# Designing a minibinder against an N-acetylglutamate synthase

How can a small protein grip a surface that mixes greasy helical side chains, scattered charges and the exposed edge of a strand? Nonpolar groups favor burial, while polar groups need new partners to replace the water they lose. This is the problem posed by our target, a GNAT-family N-acetylglutamate synthase from Thermoactinomycetaceae.

Target sequence: MFTVRRAIPEDREAILQLLQQAGVSEKGVDRHLGNFLLVEEPLEGRKVGTAGLEIHGDRGLLRSFIMERNAWNAKTGMELIAVVLSFVQRLELKEIYLLTGVSPKIFECFGFQPVKWEELPGEIRDSVDDRVKESAAVPMVYRRIGREIT

Starting binder, 71 residues: NEKDWGFKVVPEPDGNTYTIYPKFGKNKYKFKFVKTFDEETNELITTITRSEYDKDDNLIDSRVIILREPQ

The two are predicted to dock like this:
Amino acid sequence: MFTVRRAIPEDREAILQLLQQAGVSEKGVDRHLGNFLLVEEPLEGRKVGTAGLEIHGDRGLLRSFIMERNAWNAKTGMELIAVVLSFVQRLELKEIYLLTGVSPKIFECFGFQPVKWEELPGEIRDSVDDRVKESAAVPMVYRRIGREIT
Amino acid sequence: NEKDWGFKVVPEPDGNTYTIYPKFGKNKYKFKFVKTFDEETNELITTITRSEYDKDDNLIDSRVIILREPQ
Repeated sequence: MFTVRRAIPEDREAILQLLQQAGVSEKGVDRHLGNFLLVEEPLEGRKVGTAGLEIHGDRGLLRSFIMERNAWNAKTGMELIAVVLSFVQRLELKEIYLLTGVSPKIFECFGFQPVKWEELPGEIRDSVDDRVKESAAVPMVYRRIGREIT
Repeated sequence: NEKDWGFKVVPEPDGNTYTIYPKFGKNKYKFKFVKTFDEETNELITTITRSEYDKDDNLIDSRVIILREPQ
């Protein structure tokens, strides 16, 4: 059983360590630290994963979905996505963006749709590391307008 | 085709359970979301239960993930 909670300032180094080990950009982490989540294992409370949210007005950018390698599989990936979506649902953001290097289909099941890079709001696009912009990552959006959520 | 994950998600009538059918394999997964409030810690608790069933509807695995959010 994993426990997931919001990051506090003391978690900064653990989050950066996870990002570094996964080769993920640290850009913007300090600015958005309080909206990162930490995944903790139950027995020792060891920090085994993280996921981040950047808030840009009434828009969000989901980023840095990471589990340590020995905990990562298709099942734990689905679990992390489910947790993150439950967390962001309560924030009532107008639009939620993400960039995925994996198949978009998993996020389409949760109501995300692919969009082109040029369709990203400037604030979101500017927060993304240039290396991600040069990758095969697919931008996706969830829009709350016209949808009812629990 | 590495871009075709083939998941099908079916919302259940209770409004808080989702059945997921992977494109490959015979097992299915159910995700159940239950929100409760912990008055002692002033936290919203989201309990997420993932259940895995074989082709004969036998429960073969279950995991719980707890999301804690201070209010």

All structures and binding changes here come from computer predictions, not from experiments. Each mutant is made from and compared with the baseline, the best design so far. Substitutions always refer to the binder.

## 1. Glu2Tyr + Arg63Tyr

What happens when tyrosines replace charged residues in the binder's N-terminal loop and fourth strand?

Result: The mutant is expected to be a much weaker binder. Originally, Glu2 has no lasting contact and Arg63 only grazes target Glu79. The mutant cannot be placed reliably on the target, so its contacts offer no explanation and neither substitution can be singled out.

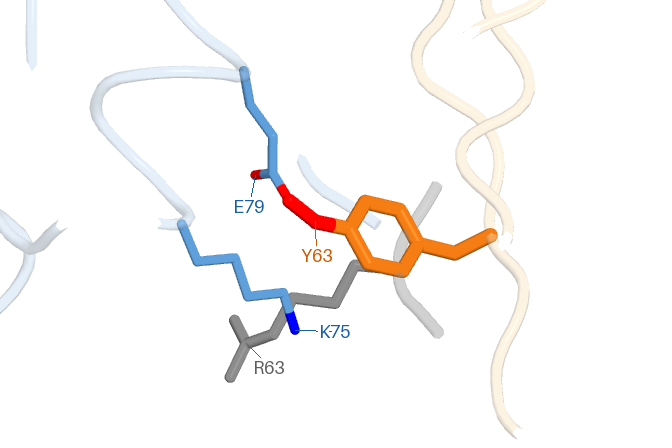
Arg63Tyr near target Lys75 and Glu79, with the old side chain gray, the new one orange and target residues blue. Only one of the repeated predictions is pictured each time, with dashes for its possible hydrogen bonds; a bond that most other predictions lack is treated as absent in the text.

## 2. Tyr29Phe

Does the hydroxyl of Tyr29, in the second strand, matter?

Result: Predicted binding is essentially unchanged. Either ring lies against target Lys75 and Met78, suggesting that the hydroxyl adds little. The baseline keeps tyrosine.

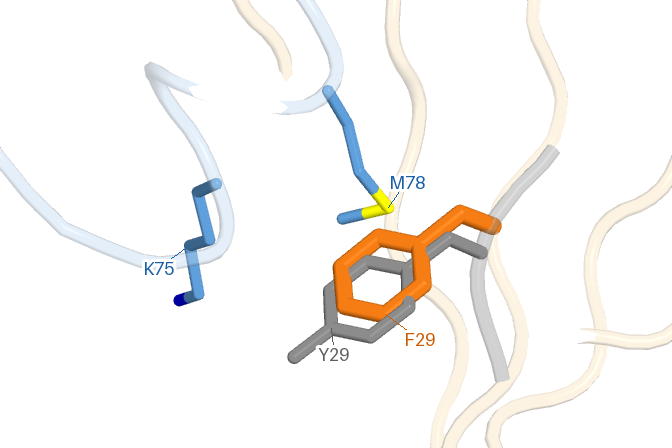
Tyr29Phe with target Lys75 and Met78.

## 3. Lys3Ser + Asp61Gln

How do neutral polar residues fare at loop position 3 and fourth-strand position 61?

Result: The pair is predicted to weaken binding and is dropped. In the baseline, Lys3 brushes target Ser103 and Asp61 brushes target Lys75. Losing an acid near that lysine could matter, but the mutant's placement is too uncertain to say.

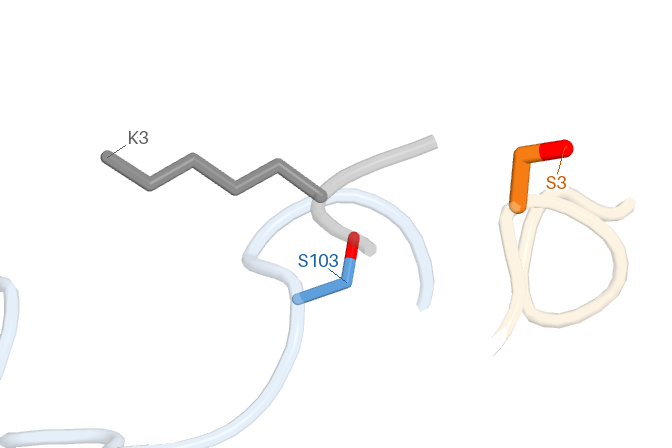
Lys3Ser near target Ser103, with the mutant overlaid on the earlier pose.

## 4. Glu2Thr

What does threonine do near the binder's N-terminus?

Result: It is expected neither to help nor to hurt. Both glutamate and threonine lack a persistent target partner, so this charge appears dispensable. The baseline stands.

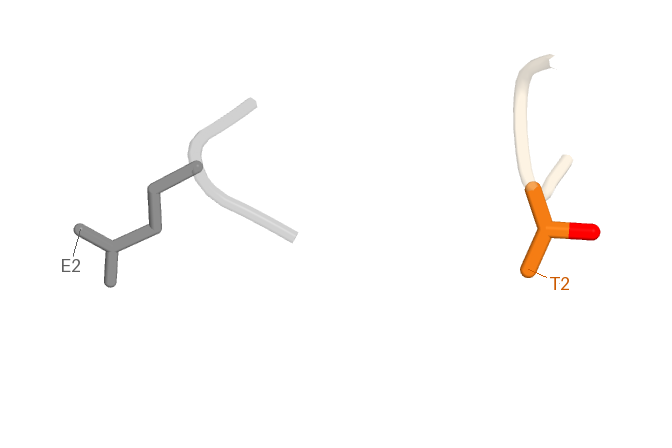
Glu2Thr, with the old binder overlaid on the new pose and no target residue close enough to draw.

## 5. Gly15Asp

What follows when a loop glycine gains an acidic side chain?

Result: Gly15Asp is predicted to strengthen binding and joins the baseline. Glycine has no regular contact, and aspartate only skims target Thr150, but the binder settles differently. Its Phe7 gains target Phe110, Gly111 and Tyr142, while its Val9 leaves Cys109 and its Tyr29 leaves Lys75. Aspartate allows fewer backbone shapes than glycine, so the benefit may come indirectly, through the loop's conformation.

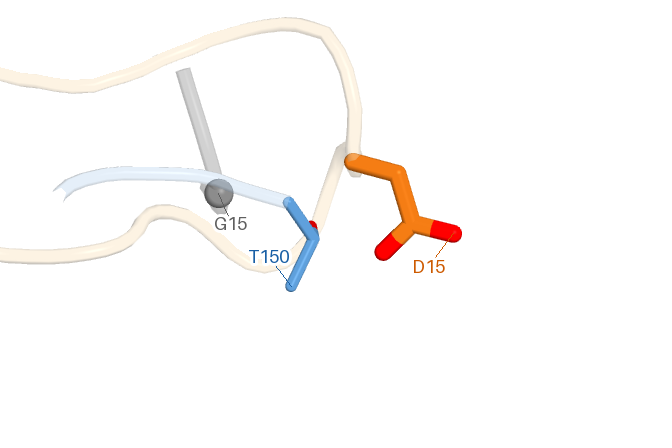
Gly15Asp near target Thr150, with the old binder overlaid on the new pose.

## 6. Leu67Tyr + Arg68Gln

How does the fourth strand respond to an added ring and a removed charge?

Result: The mutant is expected to bind about as well as the baseline and is not kept. Tyr67 retains leucine's contacts with target Val4, Val83 and Phe87 and adds Leu37 and Ser86, although binder Lys35 loses its hydrogen bond to that serine. Gln68, like arginine, rests against target Thr3 and hydrogen-bonds to Val4 backbone to backbone, a link that needs no particular side chain.

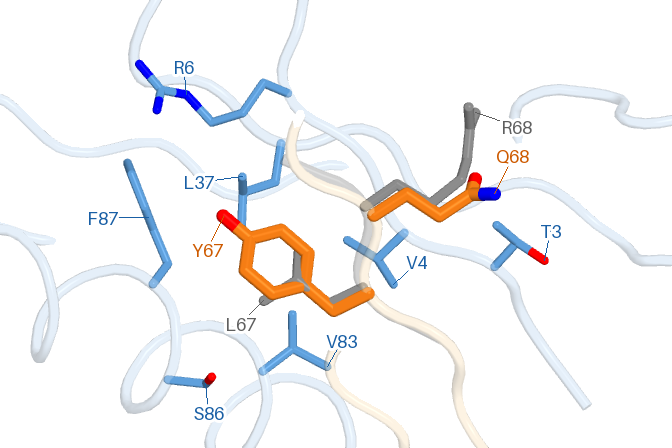
Leu67Tyr + Arg68Gln among target Thr3, Val4, Leu37, Val83, Ser86 and Phe87.

## 7. Leu67Tyr

What does this tyrosine do by itself?

Result: Predicted binding stays level, so leucine remains. The ring adds target Arg5 and Leu37 to leucine's partners, but binder Lys35 again loses its bond to Ser86, and binder Phe7 loses Tyr142. The largely nonpolar patch seems to accept either side chain, with gains and losses perhaps cancelling.

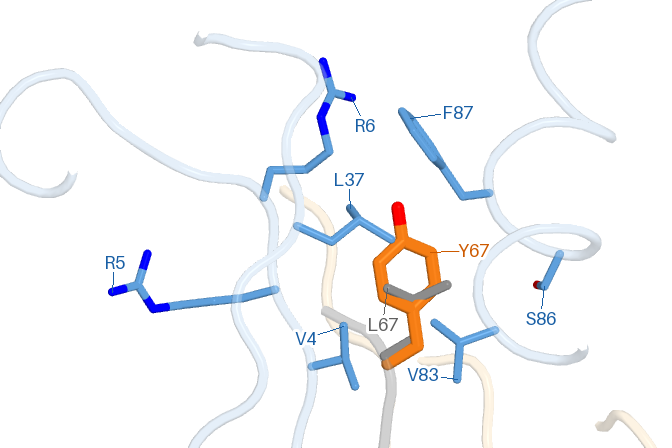
Leu67Tyr with target Val4, Arg5, Leu37, Val83 and Phe87.

## 8. Glu2Ile + Arg50Gln

What if isoleucine enters the N-terminal loop and glutamine the third strand?

Result: Together they are predicted to diminish binding sharply, and both are discarded. Position 2 stays out of contact. Arg50 lies along target Lys75 and forms a salt bridge with Glu79, whereas neutral glutamine merely touches Glu79. The lost ion pair is the likelier cause, though neither substitution is tested alone.

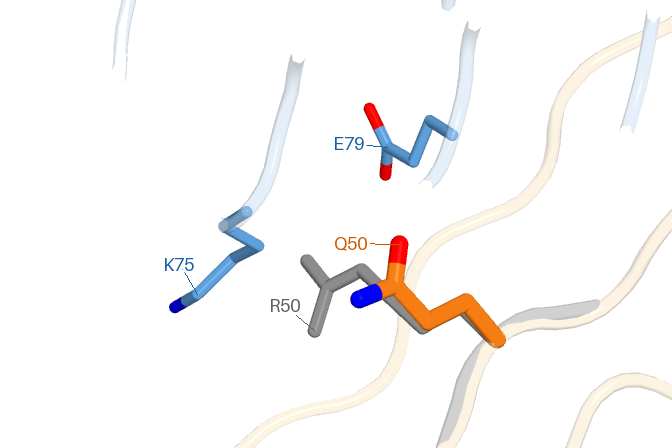
Arg50Gln with target Lys75 and Glu79.

## 9. Phe7Ile + Glu69Trp

What comes of removing a ring from the loop and adding one to the fourth strand?

Result: This combination is expected to hurt badly and is set aside. Phe7 nestles against target Phe110, Gly111 and Tyr142, while isoleucine only skims Cys109, Phe110 and Gly111. Trp69 keeps glutamate's contact with target Phe87 and adds Arg6. The binder also moves, and its Lys35 loses the bond to Ser86. Either substitution could be responsible.

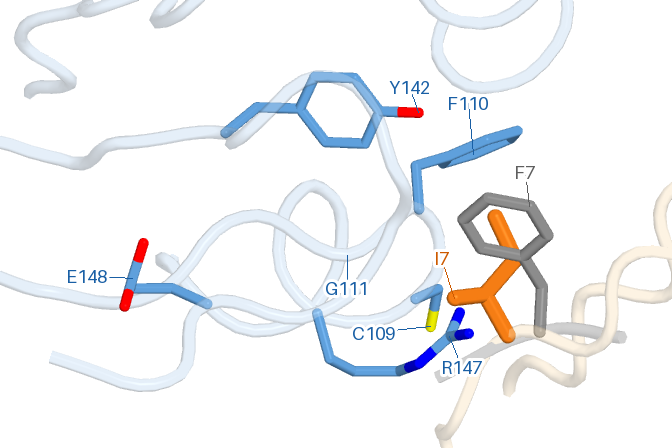
Phe7Ile near target Cys109, Phe110, Gly111 and Tyr142.

## 10. Pro22Ile + Leu67Tyr

How does Tyr67 fare alongside an isoleucine in the first strand?

Result: The mutant is expected to be a stronger binder and becomes the baseline. Ile22 keeps proline's contacts with target Cys109 and Phe110 and extends to Met78, while Tyr67 again adds Leu37. Binder Tyr18 trades target Ile149 for Gln89. Since Leu67Tyr alone is neutral, the gain points to Pro22Ile, by itself or in partnership. Isoleucine plausibly suits this greasy patch, and it fits a strand better than proline does.

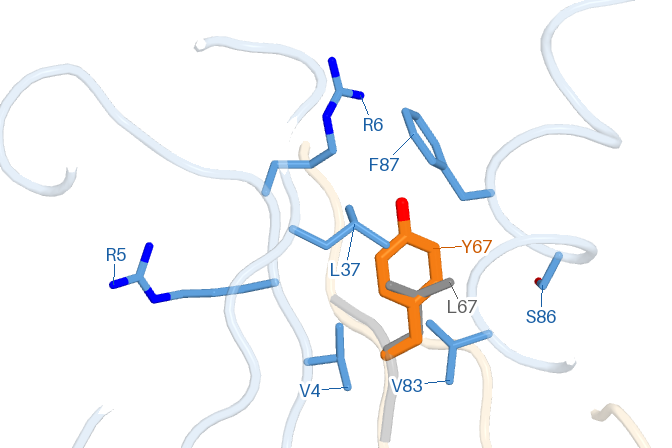
Leu67Tyr with target Val4, Leu37, Val83 and Phe87.

## 11. Ile48Tyr + Tyr67Asp

What happens with a ring in the third strand and an acid in the fourth?

Result: The pair is predicted to weaken binding greatly, and the baseline stands. Ile48 sits against target Ala82 and Val83, and Tyr67 covers Val4, Leu37, Val83 and Phe87. No dependable arrangement emerges for the mutant. Crowding at 48 and a charge against nonpolar residues at 67 are both plausible causes, but unconfirmed.

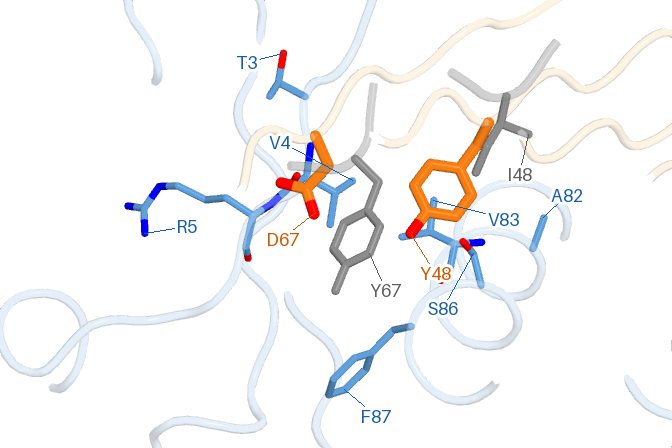
Ile48Tyr + Tyr67Asp near target Val4, Ala82, Val83 and Phe87, with the mutant overlaid on the earlier pose.

## 12. Arg68Lys

Does it matter which base occupies this fourth-strand position?

Result: The swap makes no appreciable difference to predicted binding and is not adopted. Lysine preserves the backbone hydrogen bonding with target Val4 and adds contact with Thr3, while binder Lys35 loses its bond to Ser86. The backbone seems to matter more here than the side chain.

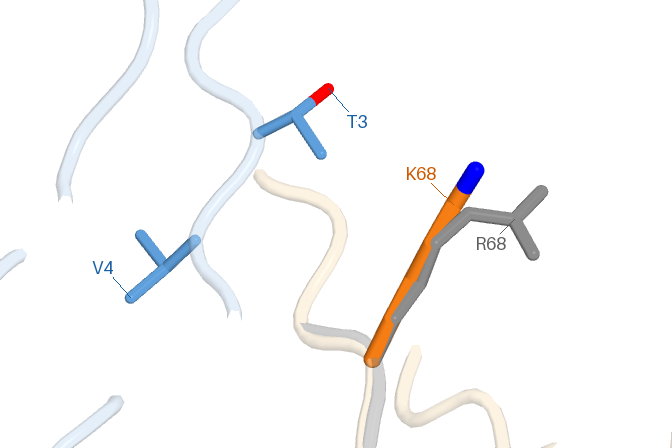
Arg68Lys with target Thr3 and Val4.

## 13. Tyr18Ile + Val64Leu

How do branched aliphatic replacements fare in the first and fourth strands?

Result: They are expected to hurt, so neither is kept. Tyr18 lies against target Gln89 and hydrogen-bonds to it. Isoleucine, lacking a polar group, touches Thr150 instead. Position 64 contacts target Met1 either way, which makes the loss at Gln89 the more likely explanation, without proving it.

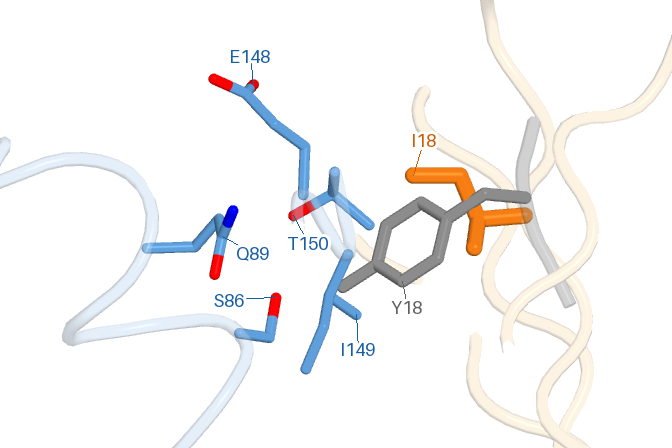
Tyr18Ile near target Ser86, Gln89 and Thr150.

## 14. Lys8Glu + Arg63Gln

What if a loop charge is reversed and a fourth-strand charge removed?

Result: A much weaker binder is expected, and the baseline is retained. Neither lysine nor glutamate at 8 holds on to the target. Arg63 by now contacts target Phe2 and forms a salt bridge with Glu79, whereas glutamine only grazes Met1 and Glu79. As in mutant 8, losing a partner for Glu79 is a likely cause, though the charge reversal may contribute.

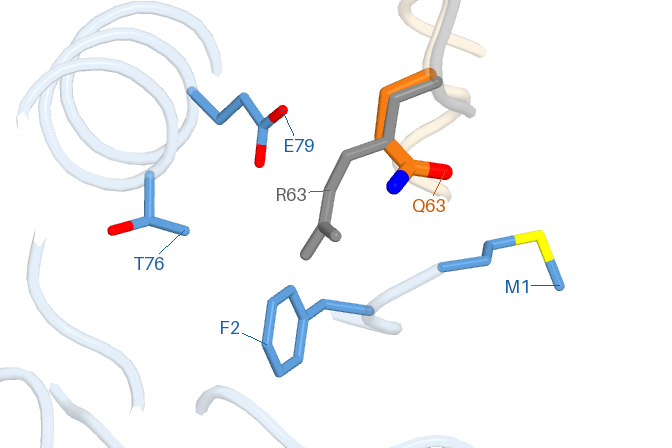
Arg63Gln with target Met1, Phe2 and Glu79.

## 15. Tyr29His

What does a smaller, more polar ring do in the second strand?

Result: Predicted binding holds steady, and tyrosine stays. Histidine leans on target Met78 just as tyrosine does. Together with Tyr29Phe, this suggests that several kinds of ring can serve here.

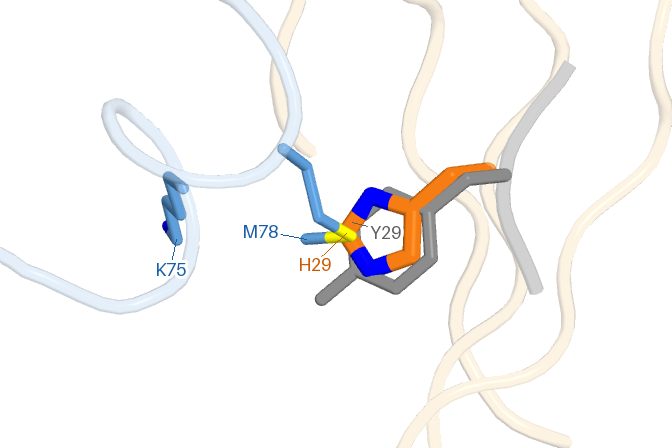
Tyr29His near target Lys75 and Met78.

## 16. Phe7Lys + Arg68Lys

What happens with lysines at both loop position 7 and strand position 68?

Result: The pair is predicted to boost binding and forms the new baseline. Lys7 gives up phenylalanine's contacts with target Cys109, Phe110 and Gly111. Its neighbor Lys8 now meets target Gly111 and Tyr142 and hydrogen-bonds to the backbone of Arg143. Lys68 keeps the backbone link to Val4 and touches Thr3. Because Arg68Lys alone is neutral, Phe7Lys probably drives the gain, perhaps by letting the loop rearrange.

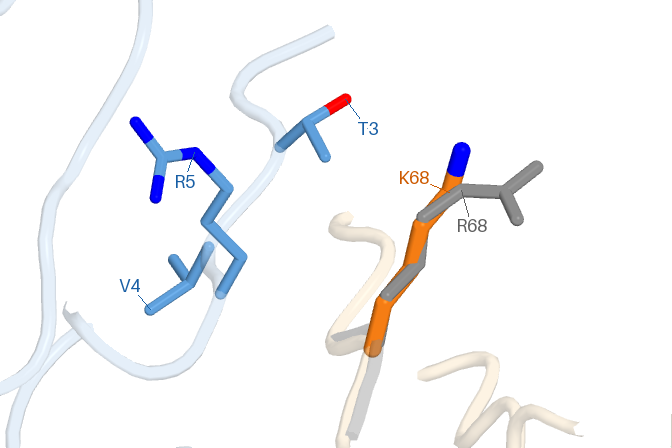
Arg68Lys with target Thr3, Val4 and Arg5.

## 17. Phe31Leu

What is the effect of leucine in place of this second-strand ring?

Result: Phe31Leu is predicted to diminish binding severely and is dropped. Phenylalanine spans target Met78, Glu79, Ala82 and Phe110, but leucine reaches only Phe110. Binder Lys8 and Val9 also lose their hydrogen bonds to target Arg143 and Tyr142. The broad ring apparently fills a space between helices that leucine cannot, and may steady the whole interface.

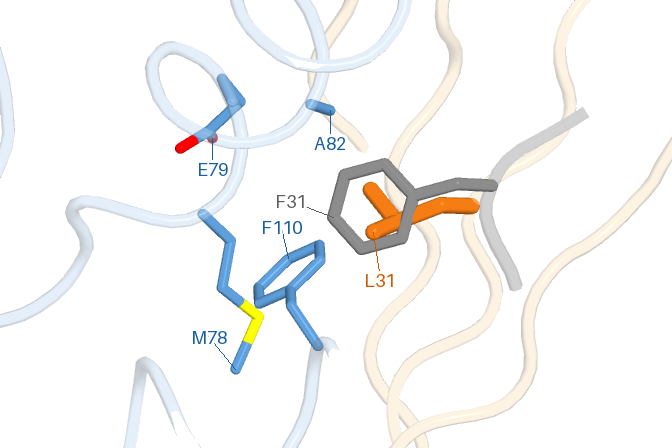
Phe31Leu with target Met78, Glu79, Ala82 and Phe110.

## The best design

Mutant 16 is the best overall, carrying Phe7Lys, Gly15Asp, Pro22Ile, Leu67Tyr and Arg68Lys. It is expected to be a much stronger binder than the starting design, and its interface is modelled with confidence.

Final sequence: NEKDWGKKVVPEPDDNTYTIYIKFGKNKYKFKFVKTFDEETNELITTITRSEYDKDDNLIDSRVIIYKEPQ

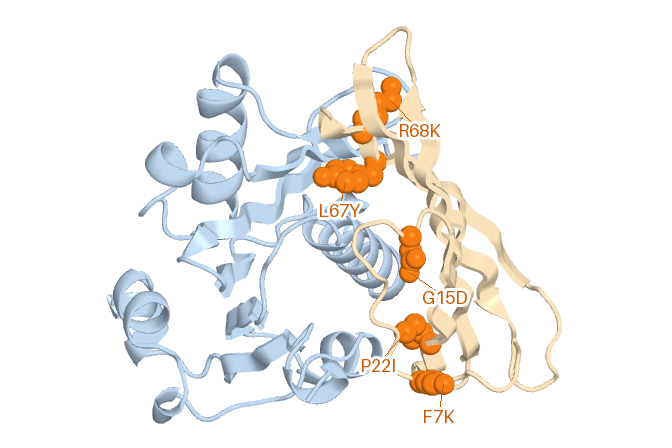
The final complex, with the target pale blue, the binder pale orange and side chains that differ from the start as orange spheres.

## What this target wants

The predictions favor a nonpolar center over target Met78, Ala82, Val83, Cys109 and Phe110. Binder Phe31 has the clearest support, with Ile22 and Ile48 contributing aliphatic packing. Position 67 accepts leucine or tyrosine against target Val4, Val83 and Phe87, and position 29 tolerates several rings.

Around that center, they favor binder Arg50 and Arg63 facing target Glu79, and Tyr18 hydrogen-bonding to Gln89, although this evidence comes from paired substitutions. Binder positions 66 and 68 pair with the target's N-terminal strand through their backbones, leaving some side-chain freedom at 68. In the loop, the favored arrangement has Asp15, with Lys7 off the surface and Lys8 reaching target Tyr142 and Arg143.

The predictions argue against shrinking Phe31 and, less directly, against removing the arginines beside Glu79, stripping the polar ring from position 18, or combining extra bulk at 48 with an acid at 67.